The target was a DNA primase/polymerase bifunctional N-terminal domain-containing protein from Betaproteobacteria.

Target sequence: MTLPSDQPRFKPRPWTPLETPQDVELWIDEHNAAMQELIRPQETGVGICFNLAEGGTVHMQTTEDAIVLDVDDDAAWIAPLIMAATGAEQPRGHYWLLPDDRLVQLILGLSMLVQSTTLVTGHNFGSAGRRVW

Starting binder sequence: MIALGKIFEEFAKIFKEKEDFDFKLARKIVKEVDEKYGGELSETEIQKIVNIVQILKILKERKFSAKQVIMLLNPISQMMIQN

This is the structural model for those sequences.
Amino acid sequence: MTLPSDQPRFKPRPWTPLETPQDVELWIDEHNAAMQELIRPQETGVGICFNLAEGGTVHMQTTEDAIVLDVDDDAAWIAPLIMAATGAEQPRGHYWLLPDDRLVQLILGLSMLVQSTTLVTGHNFGSAGRRVW
Amino acid sequence: MIALGKIFEEFAKIFKEKEDFDFKLARKIVKEVDEKYGGELSETEIQKIVNIVQILKILKERKFSAKQVIMLLNPISQMMIQN
């Protein structure tokens, strides 16, 4: 399988335990620098698709002040977890608009439940994105 | 629902209530919650969850933007997915 031809290739290292706050800071700085090399200067949006191990997908994208989740029908089972993490009320449709100050709790939960993720830049709802990972 | 989902709900509640999470406290909380739901996590899985909690805490403390955090979600998720 080949990556898109105009992207740098980044592959995370196999995990090794992080034992001190400095280990965590170094991990963050290393991966932040690596991920920034994947972004083109004009790409202002980023999104991630969580493929959930128990079924369905959640697409997460940010606006300036908020987190937008697009929870497909097969992932509707995750709604109680989103509400517990963020305090949000369940919307009528697929889209959750969440304040970004609950992002940490939501990410922890989703990361424990995923089978895979796909990172896309330049993505906005209704526009094509470029897969970076 | 899955035991990991219940572990997440418990941890999200605790993380919301506490501002100071060192590695020792985070590990204790993860182990206590895991034991509540049957003790199914390996030592390696416990360490990975503790590491993710500490990463997310520091991202919040350093006030990383949501865009920056979302970009780091692939490496973070890979941490849990690797065995």

All structures here were predicted, and every judgment of binding came from scoring their interfaces rather than from measurement.

## Mutant 1: K48L and M80N

With K48L in helix 3 and M80N in helix 4, the binder was predicted to bind far more weakly than the start, which remained the running best. Leucine kept the lysine's contact with target W15, while asparagine turned a glancing contact with target S111 into a hydrogen bond to its backbone. Contacts lost elsewhere, with target P12, Q105 and W133, may have outweighed that bond, but neither replacement could be blamed alone.

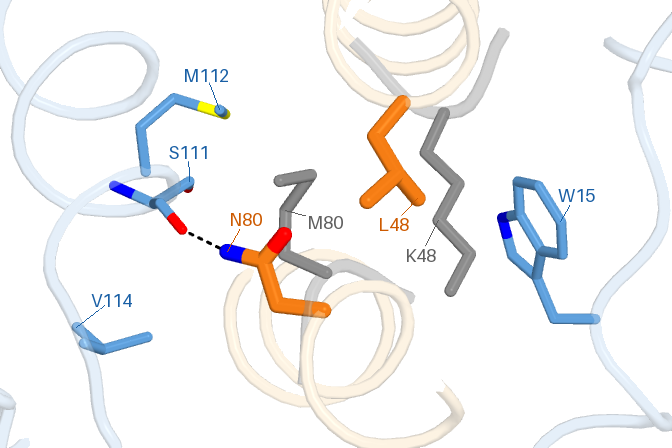
K48L and M80N near target W15, S111, M112 and V114, with old side chains gray, new ones orange and target residues blue. These views use one predicted model apiece and draw its polar contacts as dashes; a bond that most other predictions lack is treated as absent in the text.

## Mutant 2: A12V and F64L

Pairing A12V in helix 1 with F64L in a loop left predicted binding about the same, and neither was kept. Valine reached target A85 as well as Q105, whereas leucine gave up the ring's contacts with target I28 and N32. A gain and a loss may have cancelled.

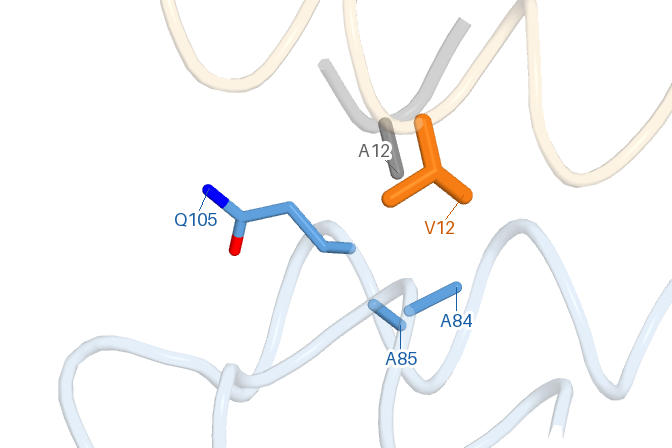
A12V beside target A84, A85 and Q105.

## Mutant 3: I70L

The helix 4 replacement I70L was level with the running best by the score and was set aside. Leucine still lay against target V46, M60, Q61 and T62, apparently enough in this setting to make up for losing G47 and I48.

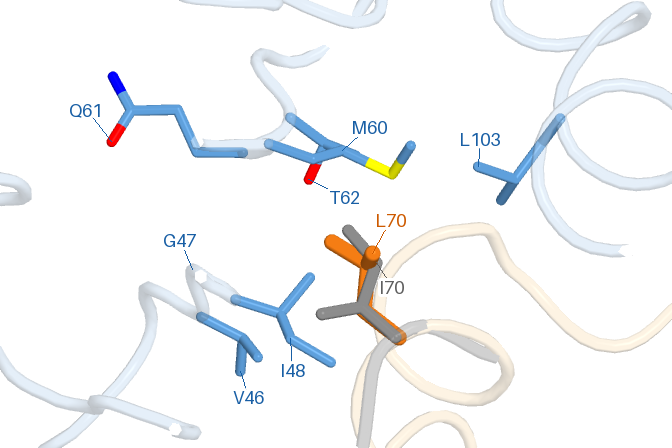
I70L among target V46, G47, I48, M60, Q61 and T62.

## Mutant 4: I58F

I58F, in helix 3, was not expected to alter affinity, so isoleucine stayed. The ring met the same target residues, V24, E25 and I28, suggesting room for a larger hydrophobic group but no reward for it.

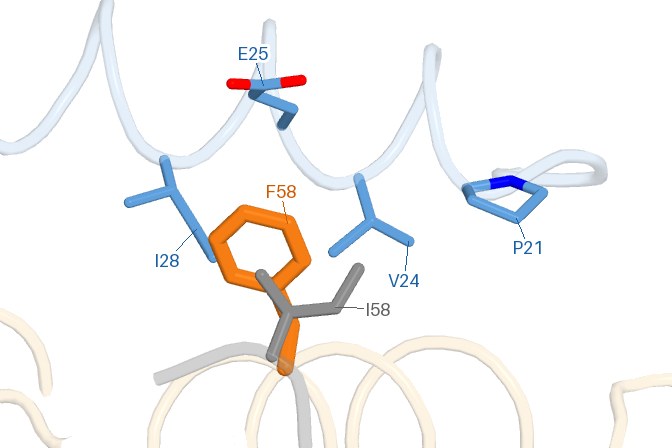
I58F facing target P21, V24, E25 and I28.

## Mutant 5: I55D and Q68R

Predicted binding was much weaker with I55D in helix 3 and Q68R in helix 4, and both were dropped. The mutant could not be placed reliably on the target. Binder I55 had nestled among target L18, V24, W27 and I28, while Q68 had only grazed target N32 and Q36. Burying a carboxylate in that hydrophobic patch was the likelier cause, though it was not tested alone.

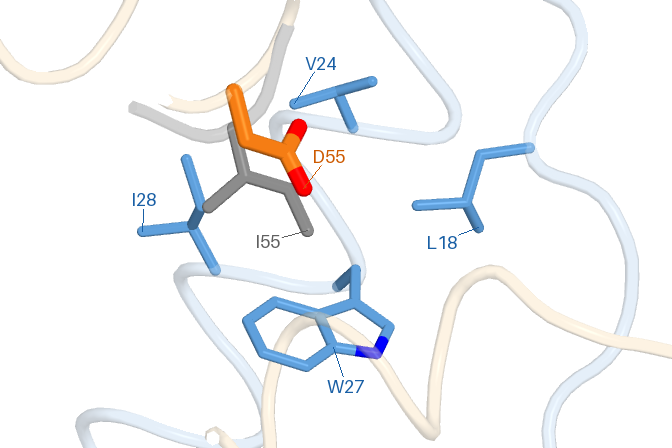
I55D laid onto the earlier design's pose, with target L18, V24, W27 and I28.

## Mutant 6: F8A

F8A, in helix 1, was predicted to improve binding and became the running best. Phenylalanine had spread across target L81, A85, Q105, L108 and G109; alanine sat against G109, M112 and L113, and binder A12 gained contact with target A85. Glycine lets a neighbouring helix come close, so removing the ring opposite target G109 plausibly allowed a snugger fit.

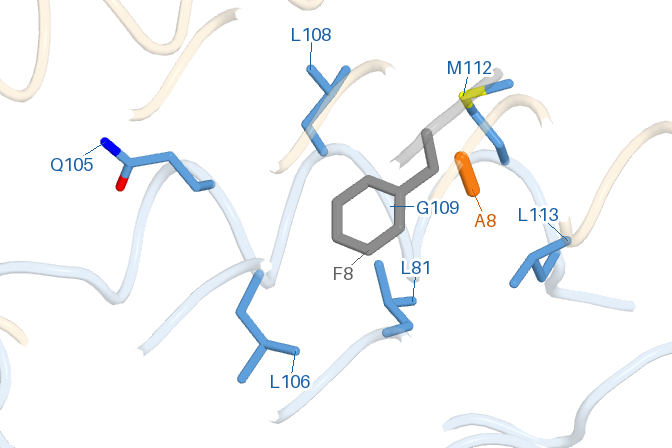
F8A near target L81, Q105, L108, G109, M112 and L113.

## Mutant 7: L4E and N74Q

Combining L4E in helix 1 with N74Q in helix 4 made little difference to predicted binding, and the running best stood. Glutamate rested against target M112, which leucine had only brushed. Glutamine hydrogen-bonded to the backbone of target T117, probably standing in for the asparagine's bond to that residue.

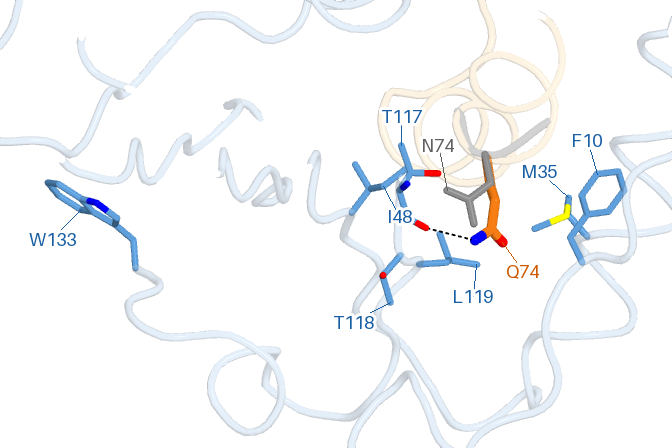
N74Q with target T117, T118, L119 and W133.

## Mutant 8: P75S

The helix 4 mutant P75S was predicted to bind about as tightly as the running best and was not retained. Serine preserved the contacts with target W27 and H31 and added W133, so the proline ring seemed dispensable.

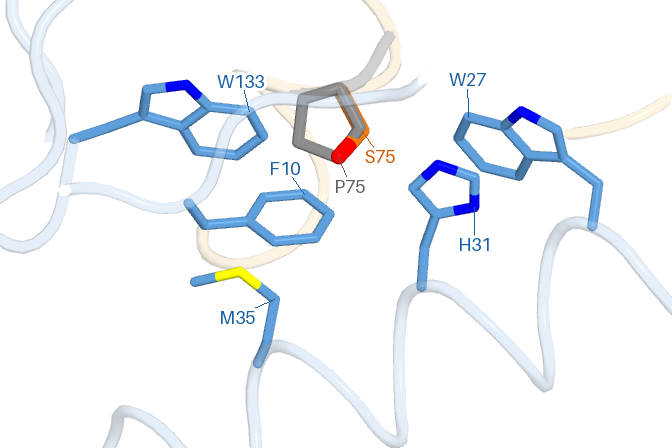
P75S beside target W27, H31, M35 and W133.

## Mutant 9: L56F and V69E

Together, L56F in helix 3 and V69E in helix 4 were expected to reduce affinity sharply, and both were discarded. No dependable model of the complex emerged. Binder L56 had fitted against target V104, I107 and L108, and binder V69 against target L103 and I107. Crowding by the ring, burial of the charge, or both could have spoiled the fit to this hydrophobic helix.

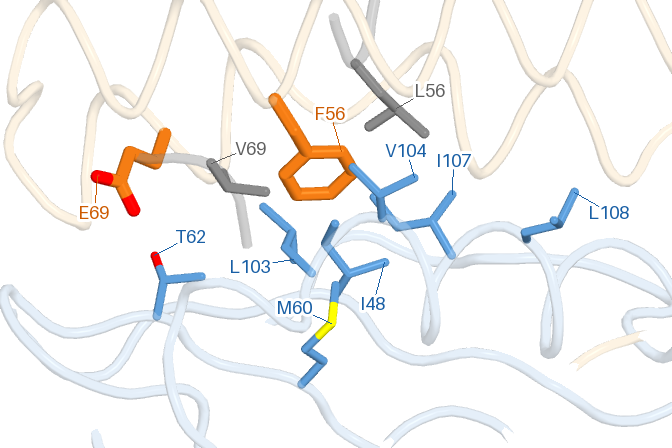
L56F and V69E near target L103, V104, I107 and L108.

## Mutant 10: I70L

Tried on the running best that now carried F8A, I70L was predicted to impair binding and was rejected. Leucine kept target I48 and M60 and picked up T62, but lost V46 and G47. Since the same replacement had been neutral when it retained target V46, the effect of moving the side-chain branch may have depended on exactly how helix 4 was seated.

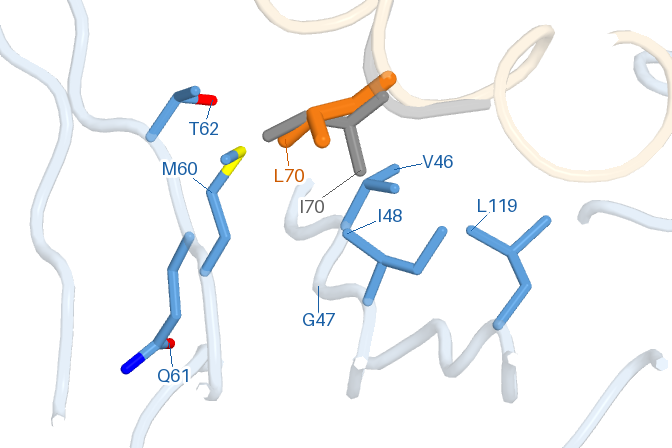
I70L against target V46, G47, I48, M60 and T62.

## Mutant 11: I2S and F11L

The mutant carrying I2S in the N-terminal loop and F11L in helix 1 was predicted to bind more tightly, and both replacements entered the running best. Serine hydrogen-bonded to target E54, where isoleucine had found no lasting partner, and position 11 shifted from target L108 to M112. Binder E9 and K16 also gained contacts with target L81 and Q105, respectively. Helix 1 may have settled more favorably, but the two contributions could not be separated.

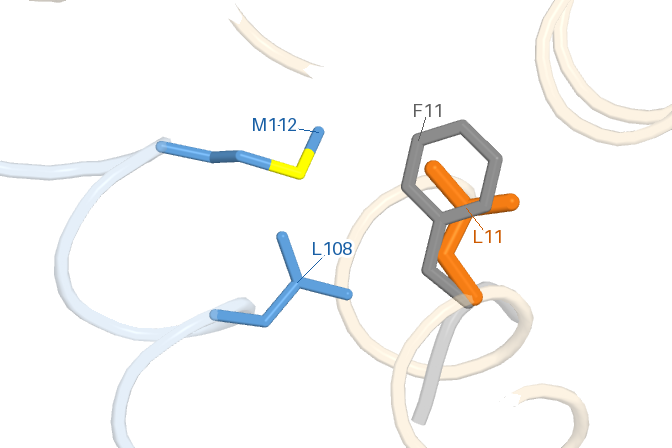
F11L beside target L108 and M112.

## Mutant 12: L73A

Predicted binding was stronger with L73A in helix 4, which was carried forward. Leucine had reached target I48, F50 and I107, whereas alanine touched only I107. Elsewhere, binder K16 met target R102, and binder K60 met target V104 while approaching the like charge of R102. These contacts did not readily explain the gain; perhaps leucine had been too bulky for the surrounding surfaces to close comfortably.

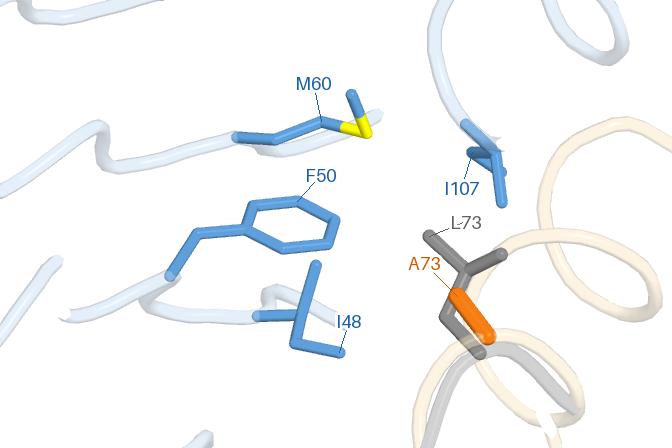
L73A facing target I48, F50, M60 and I107.

## Mutant 13: N74Q

On its own, N74Q in helix 4 was comparable to the running best by the score and was not adopted. The longer amide preserved the hydrogen bond to target T117 and the contacts with L119 and W133, evidently doing much the same job.

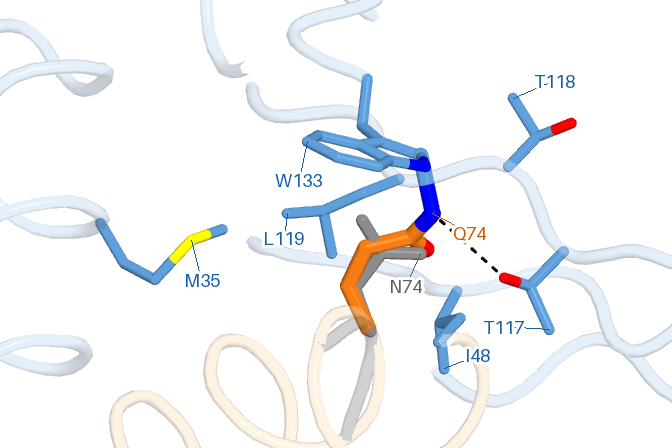
N74Q among target I48, T117, L119 and W133.

## Mutant 14: S2H

S2H, in the N-terminal loop, had no appreciable effect on expected affinity, and serine stayed. Histidine touched target E54 without hydrogen-bonding to it, which suggested that the serine's bond was not essential.

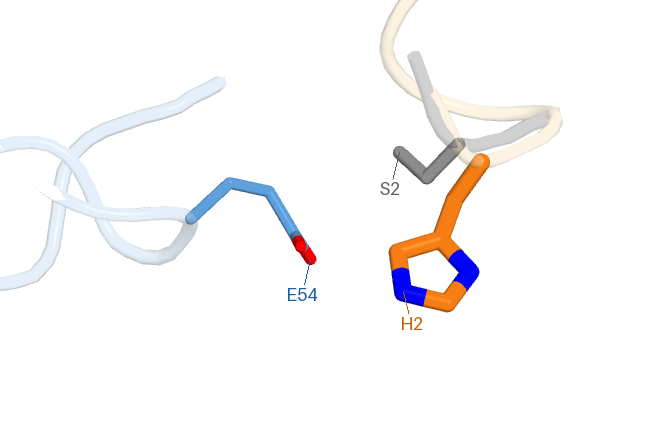
S2H next to target E54.

## Mutant 15: F23Y

Predicted binding held steady with F23Y in helix 2, leaving the running best unchanged. Phenylalanine had covered target E19, T20, P21 and V24, but tyrosine kept only E19. Binder Q54 may have compensated by contacting target V24 and hydrogen-bonding to the backbone of target L18.

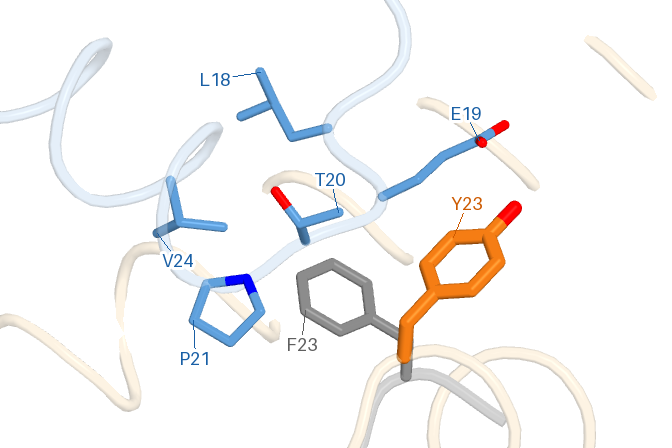
F23Y alongside target L18, E19, T20, P21 and V24.

## Mutant 16: N83W

At the C-terminus, N83W was predicted neither to improve nor to impair binding and was left out. Asparagine had only skimmed target W15, and tryptophan formed no persistent contact, so its large surface presumably went unused.

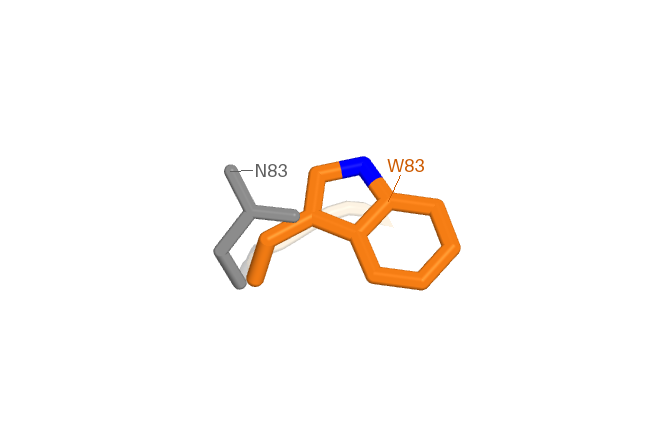
N83W, with no target residue close enough to be drawn.

## Mutant 17: N74F

N74F, in helix 4, roughly matched the running best in predicted affinity and did not displace it. The ring gave up the hydrogen bond to target T117 but lay against target F10, I48, T117, L119 and W133. Broader nonpolar contact apparently made up for the polar bond.

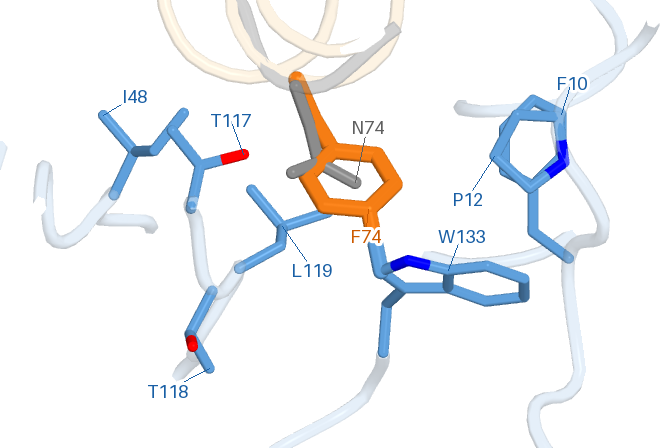
N74F surrounded by target F10, I48, T117, L119 and W133.

## Mutant 18: M1K

With M1K at the N-terminus, predicted binding was essentially unchanged, and methionine was retained. Lysine lost the contact with target W77 and came only just within reach of P80, implying that this terminal contact counted for little.

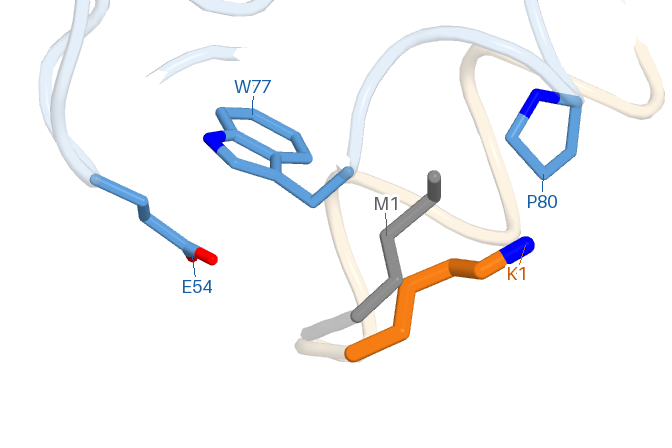
M1K near target E54, W77 and P80.

## The overall best and what the target favors

The best design was mutant 12, which carried I2S, F8A, F11L and L73A. It was far superior to the start by the score, and its interface was predicted with confidence.

Final binder sequence: MSALGKIAEELAKIFKEKEDFDFKLARKIVKEVDEKYGGELSETEIQKIVNIVQILKILKERKFSAKQVIMLANPISQMMIQN

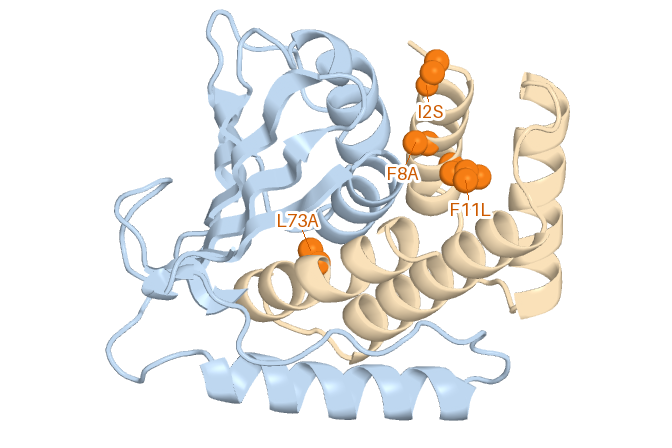
The whole final complex, with the target pale blue, the binder pale orange and side chains that differ from the start as orange spheres.

The predictions favored a hydrophobic core built from binder helices 3 and 4. Binder I55 faced target L18, W27 and I28; binder L56 and V69 covered the target helix bearing L103, V104, I107 and L108; and binder I70 lay on the strands around target V46, I48 and M60, where isoleucine was safer than leucine. Polar contacts bordered this core, with binder N51 bonding to the target backbone at T16 and L18 and binder R62 forming salt bridges with target E25 and D29, although neither position was varied.

They also favored modest side chains where the surfaces came close: alanine at binder position 8, opposite target G109, and at 73, opposite target I107. Leucine at 11 and serine at 2 were favored as a pair. Position 74 accepted either an amide or an aromatic ring, and the single replacements at 23, 58, 75 and the chain ends made little difference.

The predictions argued against combinations that put acidic residues or extra bulk into the core at binder positions 55, 56 and 69, and against K48L together with M80N, though each warning came from a double mutant. Overall, they favored nonpolar side chains sized to the available space over those that simply touched more of the target.